# Fitting a minibinder to an oily patch on a bacterial protein

An oily protein surface poses an awkward chemical problem. Burying it away from water is favorable, but nonpolar side chains offer few directional bonds to hold a partner in place. The site here, on a bacterial pyridoxamine 5'-phosphate oxidase N-terminal domain-containing protein, spread such side chains across strands and helices, with a few polar groups among them.

The target sequence: MKDALGMRVQRYLLDHNVATVATSGSGGPWAAAVFYANDGYTLYFLSSPTTRHCLDLAQEACVAVTIQEDYADWLEIKGVQIEGIAVEISGAEEEKARKLYGRKFPVVGLLAQAPAAIVKAMAKVRWYKVVPHRLYFIDNSLGLGNRDEVDLSMADKT

The starting design, an 82-residue minibinder: DIEDFFTSDFSLEDLLVILKIIYDALRQNINDDEFFKFLKKRFPLNKEEVREIRPWYERLYREKGPEFFALLLKFLKFILGV

In silico complex, binder last:
Amino acid sequence: MKDALGMRVQRYLLDHNVATVATSGSGGPWAAAVFYANDGYTLYFLSSPTTRHCLDLAQEACVAVTIQEDYADWLEIKGVQIEGIAVEISGAEEEKARKLYGRKFPVVGLLAQAPAAIVKAMAKVRWYKVVPHRLYFIDNSLGLGNRDEVDLSMADKT
Amino acid sequence: DIEDFFTSDFSLEDLLVILKIIYDALRQNINDDEFFKFLKKRFPLNKEEVREIRPWYERLYREKGPEFFALLLKFLKFILGV
């Protein structure tokens, strides 16, 4: 059973492409933008494991995530804030992520059909998921500073 | 095994540069000989690797156009963190 807030957040996630993932490691806090696809509130992305955000995740899985636009009008500000973990995935979960991501970003499917040299280079990237512990939706059109916590247990399968 | 065909181990960053060189060559109508000269100067690619990449890339460019290919290069740069 979906509620109105959950449906608005699901629409927002489907309509946006970039998440900023805040990580922490021995060098202190870091933030990196990733393209994502989602299944419910779980986010999927791929990155090189040698990037700083992935090196951080190998040490500490706890993350904060934000998804937002570059708003000019304060009353139009909307966004998602996530507290959760990010971990590398493999096997069946990676396969699901590839399908969702490939539908959202067709360029991934084209790379899968590429010559062996390109496929080999792409095999060096890894797949990750963000599993929310808490998720908030910000919508200033409902009042400046409006922030509603999403009931993650109410996620409906789509 | 596909991995058995490669005599050199080039990075994802090298792949981005190769794809950008191919993109620029196609936009400027650079012939195959000039194209190989650009690639050989920058990378220790063998002839088999170059021979496989260009036809695939030309087909992709022809079918999707330059704007989609520019998106491909930006996407790869983004996931590599460069």

All complexes described here were modeled, so every structure and binding outcome is a prediction rather than a measurement.

At the start, the binder's fourth helix lay against a patch including the target's Phe35, Tyr101 and Val107. Its first and third helices met the target's stretch from Leu110 to Met122. Each mutant carried one or two swaps in the binder and was compared with the running best, initially the starting design.

## 1. N46S and F75L

When N46S and F75L were introduced, predicted binding improved. Binder position 46, in a loop, made no lasting contact as either residue. In the fourth helix, Leu75 kept the old phenylalanine's contacts with the target's Phe35, Tyr101 and Val108, and traded Val107 for Phe105. The binder's Leu71 and Lys74 also reached target Phe35, suggesting that the smaller side chain let the helix settle more snugly. Both swaps were carried forward.

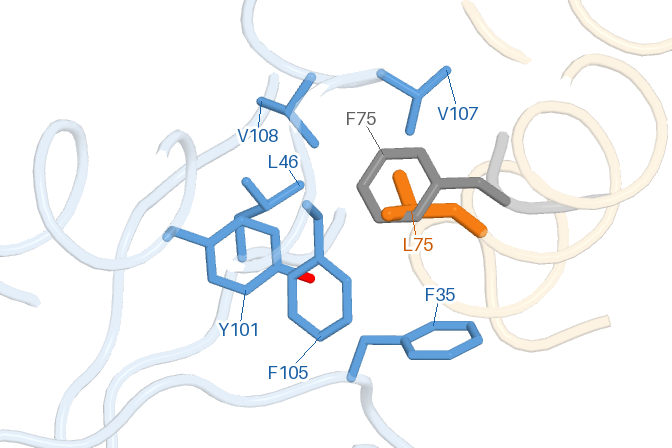
F75L beside the target's Phe35, Tyr101, Phe105, Val107 and Val108, with the old side chain gray, the new one orange and target residues blue. These views use one predicted model apiece and draw its polar contacts as dashes; the text goes by what most predictions agree on, which may be fewer bonds.

## 2. L72E and G81I

Predicted binding with L72E and G81I worsened sharply, and the binder had no reliable placement. Leu72, in the fourth helix, had rested on the target's Val107 and Leu111, while Gly81, near the chain's end, only grazed target Thr51. Burying a charge against two hydrocarbon side chains was the likelier problem, though the second swap may have contributed.

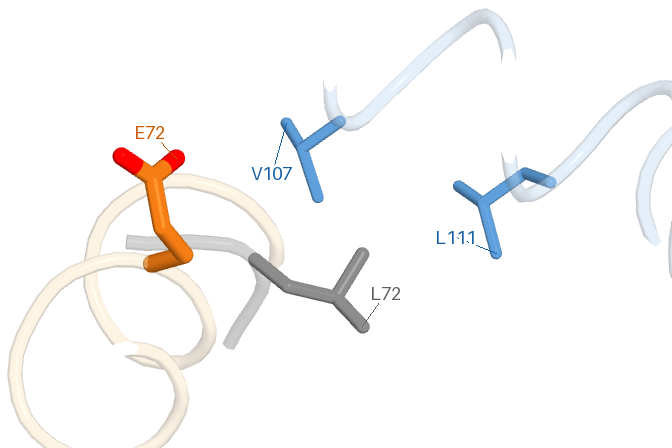
L72E laid onto the earlier pose, beside the target's Val107 and Leu111.

## 3. F68Y and K74Q

The prediction for F68Y and K74Q placed them level with the running best. Both sat in the fourth helix. Tyr68 preserved the ring's packing on the target's Val107 and Leu110, added Pro106 and hydrogen-bonded to the Val107 backbone. Gln74 leaned on target Phe35 as the lysine had. The new bond may only have repaid the cost of taking a hydroxyl out of water. Neither swap was kept.

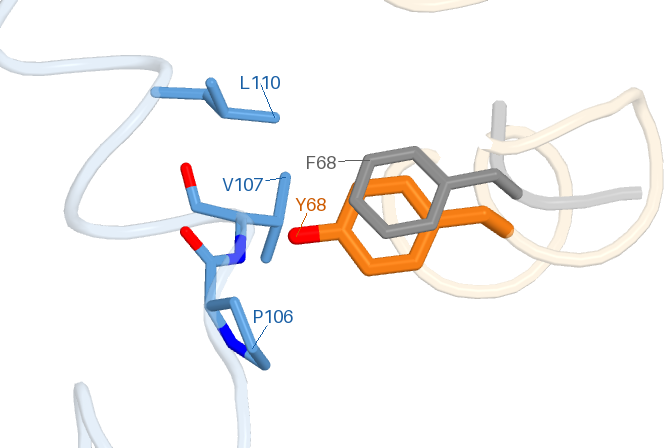
F68Y with the target's Pro106, Val107 and Leu110.

## 4. E13G and F68L

Our model estimated that E13G and F68L diminished binding, leaving the pose uncertain. Glu13, in the first helix, had no regular contact with the target, whereas Phe68 had covered the target's Val107 and Leu110. Since tyrosine had been tolerated there, that surface may prefer a broad ring. Glycine could also have loosened the first helix.

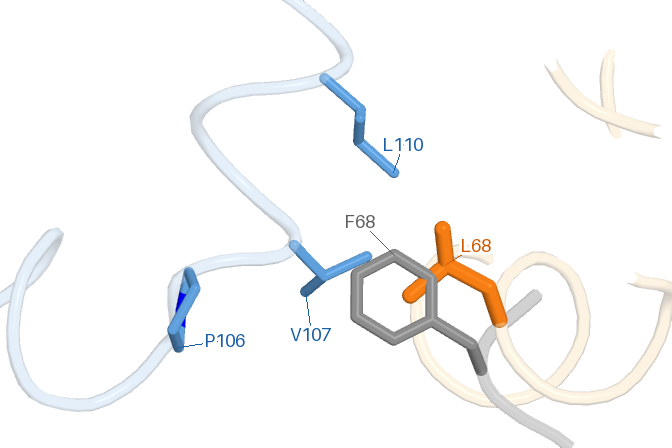
F68L near the target's Pro106, Val107 and Leu110.

## 5. F10L

With F10L, the binder was predicted to outperform the running best by a wide margin. In the loop before the first helix, Phe10 had touched the target's Ala117 and Ala121 and made a backbone hydrogen bond to Lys124. Leucine gave up Ala121 but kept the rest.

Nearby, binder Asp4 gained a backbone hydrogen bond to target Lys120, and binder Thr7 settled on the target's Ala116 and Ala117. Alanines make a shallow surface, and removing the bulky ring plausibly let the whole loop lie closer. This mutant became the running best.

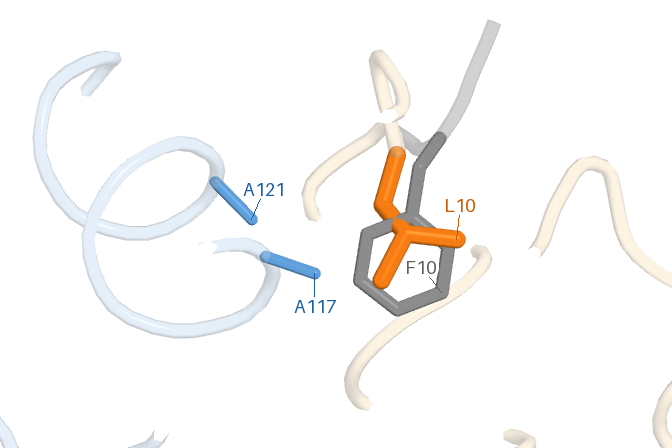
F10L against the target's Ala117 and Ala121.

## 6. L15I and L76G

When L15I and L76G entered the running best, predicted binding fell steeply. In the first helix, Ile15 retained the target's Ile118 and Ala121 but lost Met122. In the fourth, Gly76 lost the leucine's contact with that same methionine. The binder's Asp4 and Thr7 also let go of target Lys120. Uncovering the methionine from two sides probably hurt, and glycine may have weakened the helix too.

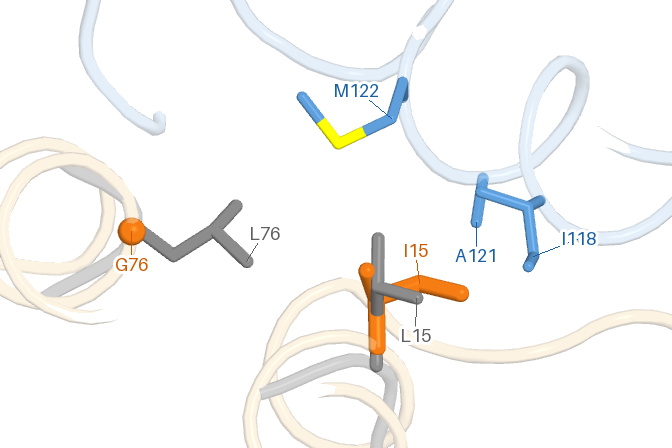
L15I and L76G around the target's Ile118, Ala121 and Met122.

## 7. W56V

Binding with W56V was predicted to be far weaker, with no dependable pose. From the third helix, Trp56 had spanned the target's Leu111, Ala114, Pro115 and Ile118. Valine is also hydrophobic, but was presumably much too short to bridge them.

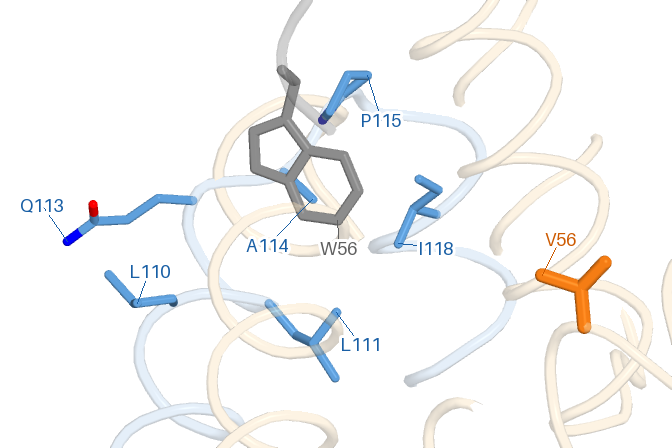
W56V laid onto the earlier pose, with the target's Leu111, Ala114, Pro115 and Ile118.

## 8. F78K

Modeling put F78K about even with the running best. Phe78, late in the fourth helix, had covered the target's Val18, Ala33, Val34 and Phe35. Lysine held only Ala33 and Phe35. Its hydrocarbon stem could perhaps pack there while its charged tip stayed in water, as might be possible at the rim of an interface. Phenylalanine stayed.

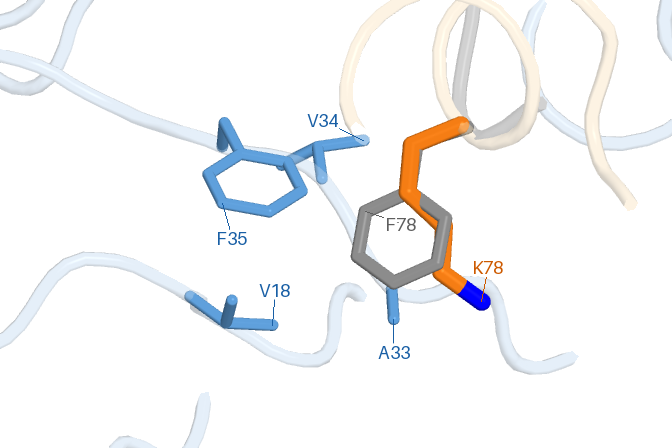
F78K over the target's Val18, Ala33, Val34 and Phe35.

## 9. D9Q and G81N

Our model estimated that D9Q and G81N weakened binding. In the opening loop, Asp9 had packed against target Lys120 and formed a salt bridge with Lys124, which neutral glutamine merely brushed. Binder Asp4 lost its bond to Lys120, and binder Thr7 left the target's two alanines. Asn81 gained packing on the target's Thr51 and His53, but this apparently could not offset the loosened loop.

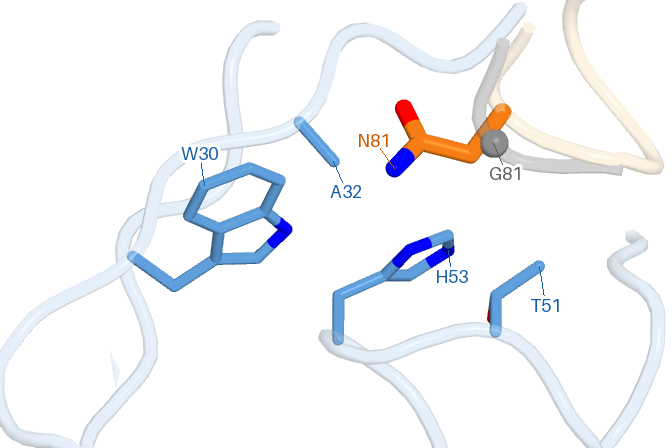
G81N near the target's Thr51 and His53.

## 10. F78I and I79Y

Carrying F78I and I79Y, the binder was predicted to fall far short of the running best and lacked a trustworthy pose. At the end of the fourth helix, Ile79 had packed on the target's Leu46 and Ser47 and made a backbone-to-backbone hydrogen bond with Ser48. Because position 78 had accepted lysine, crowding by Tyr79 was the stronger suspect, although branched Ile78 might also have fitted poorly.

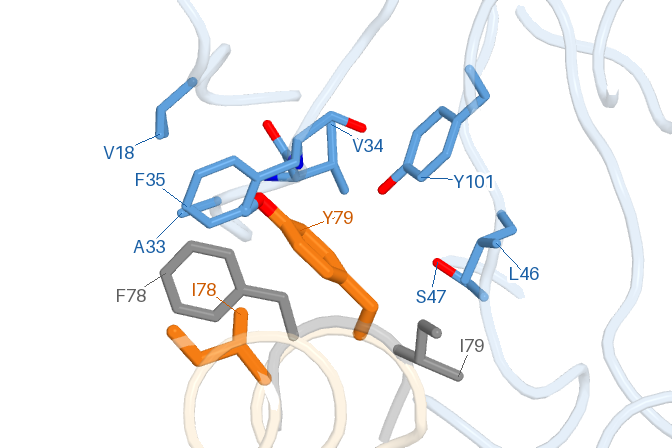
F78I and I79Y among the target's Ala33, Val34, Phe35, Leu46 and Ser47.

## 11. W56Y and K64H

When W56Y and K64H were added to the third helix, predicted binding held steady. Tyr56 kept the target's Ala114, Pro115 and Ile118, lost Leu111 and hydrogen-bonded to the Leu110 backbone. His64 packed on Leu110, which the lysine had only skimmed.

Elsewhere, binder Tyr57 picked up target Ile118, while the binder's Leu60 and Leu76 lost target Leu110 and Met122, respectively. Set beside the valine result, this suggested that position 56 needed a large ring, though not necessarily tryptophan. Neither swap was retained.

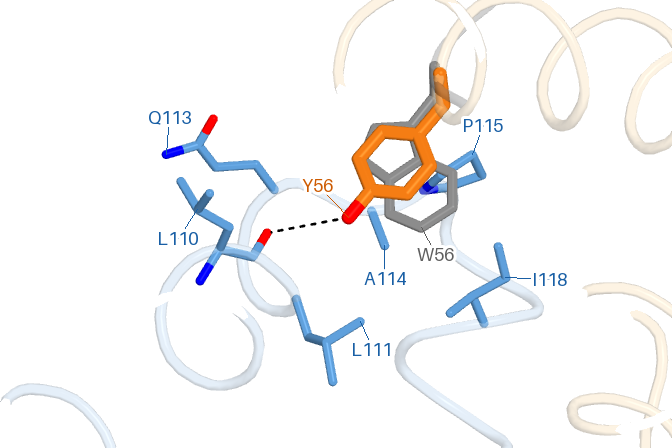
W56Y beside the target's Leu110, Ala114, Pro115 and Ile118.

## 12. D4E

Predicted binding with D4E held. Asp4, in the opening loop, had made a backbone hydrogen bond to target Lys120, whereas the longer glutamate only just reached that residue. The charge was preserved, and this one bond seemed dispensable. The running best kept aspartate.

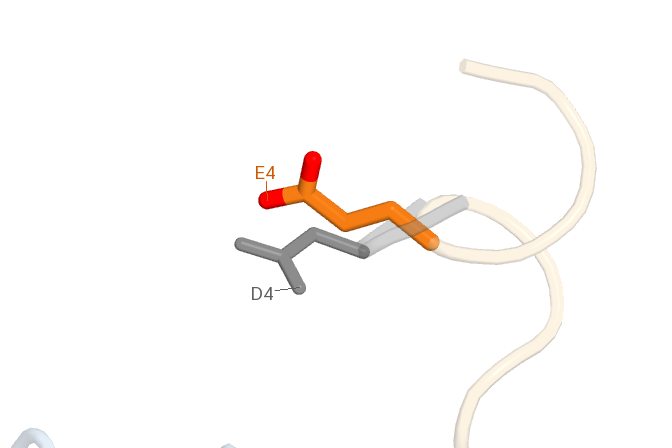
D4E, with no target residue close enough to be drawn.

## 13. I22G and F36E

The calculation placed I22G and F36E above the running best. Neither position, in the first and second helices respectively, touched the target consistently before or after. Binder Asp4 gained packing on target Lys120, and binder Ile53 lost its packing on target Ile118. These small shifts did not explain the gain, and neither swap could be credited alone. Both were carried forward.

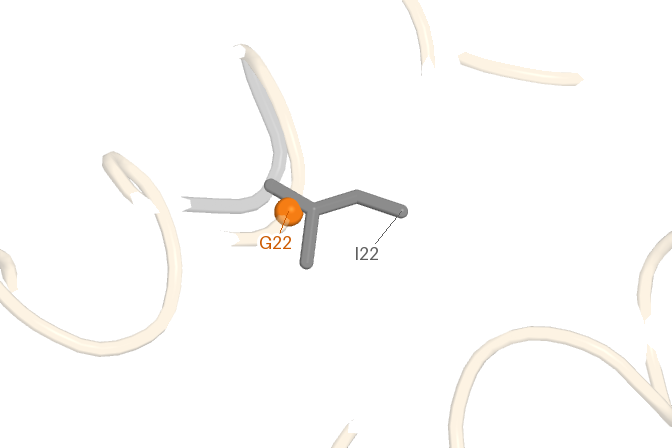
I22G, with no target residue near enough to appear.

## 14. K64H

Our model estimated that K64H, this time alone, left binding essentially unchanged. In the current running best, Lys64 already packed on target Leu110 from the third helix, and histidine did likewise. Binder Leu71 added a contact with target Val107, to no evident benefit. Either side chain apparently covered the leucine adequately, and lysine remained.

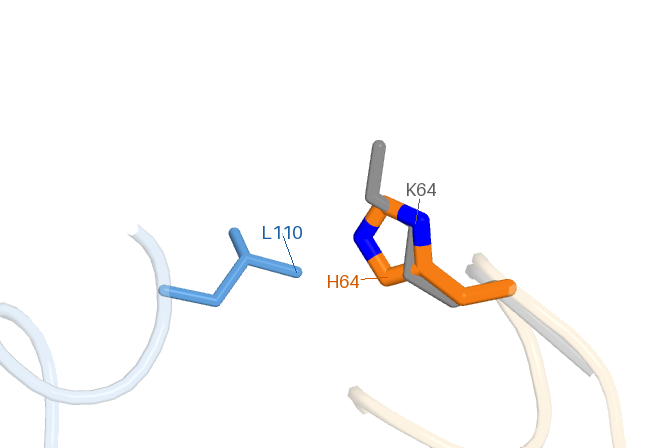
K64H next to the target's Leu110.

## 15. I53S and L76Q

With I53S and L76Q, the binder was predicted to underperform the running best severely, and its placement became unreliable. Ile53, in the third helix, had only light contact with the target's Pro115 and Ile118, as did Leu76 with target Met122. Such slight contacts hardly accounted for the drop. Both side chains may have supported the binder's own hydrophobic core, which polar replacements would disturb.

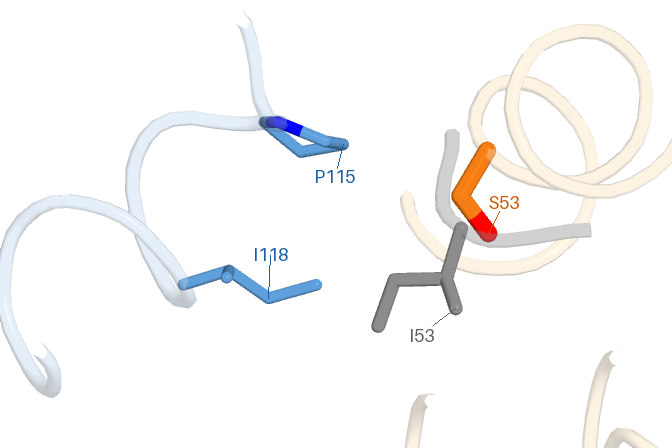
I53S laid onto the earlier pose, near the target's Pro115 and Ile118.

## 16. T7Y and L60V

When T7Y and L60V were introduced, predicted binding declined. Thr7 had nestled against the target's Ala116, Ala117 and Lys120, with a backbone hydrogen bond to the lysine. Tyrosine made no lasting contact, and the binder's Asp4 and Asp9 lost Lys120 as well. In the third helix, Val60 still touched target Leu110 as leucine had, while binder Leu71 gained target Val107. The likelier cause was a ring too bulky for the close-lying loop.

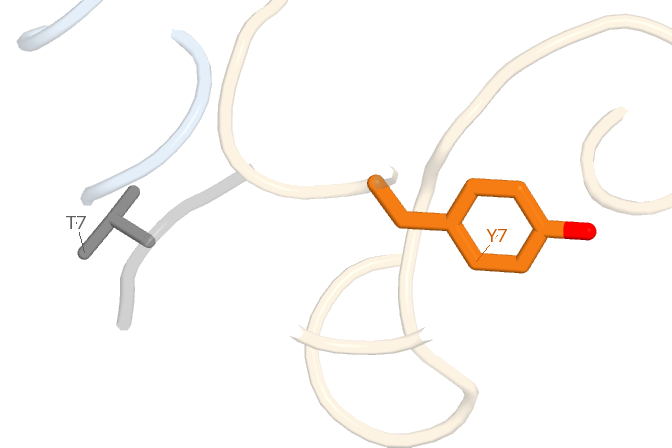
T7Y, with the old binder laid onto the new pose and no target residue close enough to be drawn.

## 17. L75F

Predicted binding with L75F worsened. The restored phenylalanine kept the target's Tyr101 and Val108 and reached Leu46 and Val107, but lost Phe35. The binder's Leu71 and Lys74 also left Phe35, and binder Phe78 lost target Val18. This single reversal supported leucine's role in the first mutant's gain, with the larger ring probably propping the helix away from the target's strands.

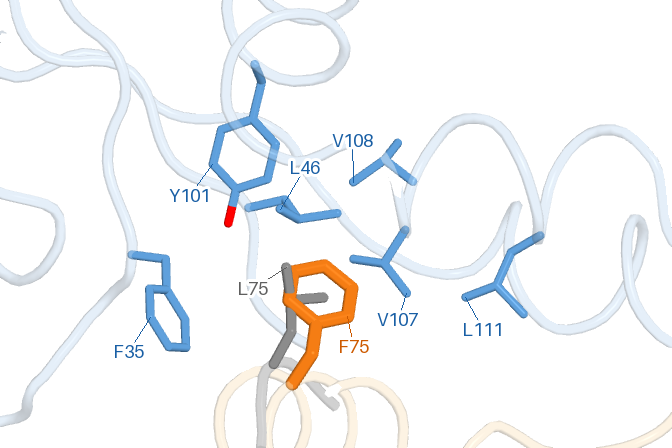
L75F among the target's Phe35, Leu46, Tyr101, Val107 and Val108.

## What this target wants

The best design overall was mutant 13, carrying F10L, I22G, F36E, N46S and F75L. It had a confidently modeled interface and was predicted to bind far better than the starting design.

Its sequence: DIEDFFTSDLSLEDLLVILKIGYDALRQNINDDEFEKFLKKRFPLSKEEVREIRPWYERLYREKGPEFFALLLKLLKFILGV

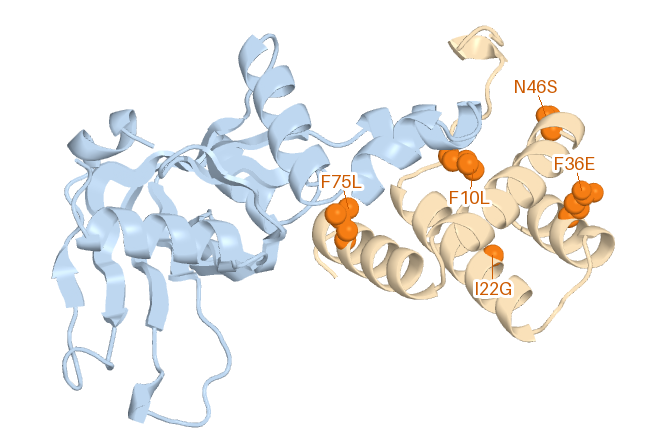
The final complex, with the target pale blue, the binder pale orange and side chains that differ from the start shown as orange spheres.

The predictions favored hydrophobic side chains matched in size to the surface beneath them. Single swaps gave the clearest evidence: leucine over phenylalanine at binder positions 10 and 75, facing target Ala117 and the Phe35 and Tyr101 patch, respectively. Position 56 instead called for a large aromatic across the target's Ala114, Pro115 and Ile118.

Paired swaps pointed less firmly to a ring at binder position 68 and aliphatic side chains at 15, 53, 72, 76 and 79. They also favored compact Thr7 and acidic Asp9 in the opening loop, beside the target's Lys120 and Lys124. Binder positions 4, 64, 74 and 78 accepted some variation.

The predictions argued for avoiding charge against the target's Val107 and Leu111, leaving its Met122 uncovered, shrinking the binder's ring at 56, or forcing rings into binder positions 7, 10, 75 and probably 79.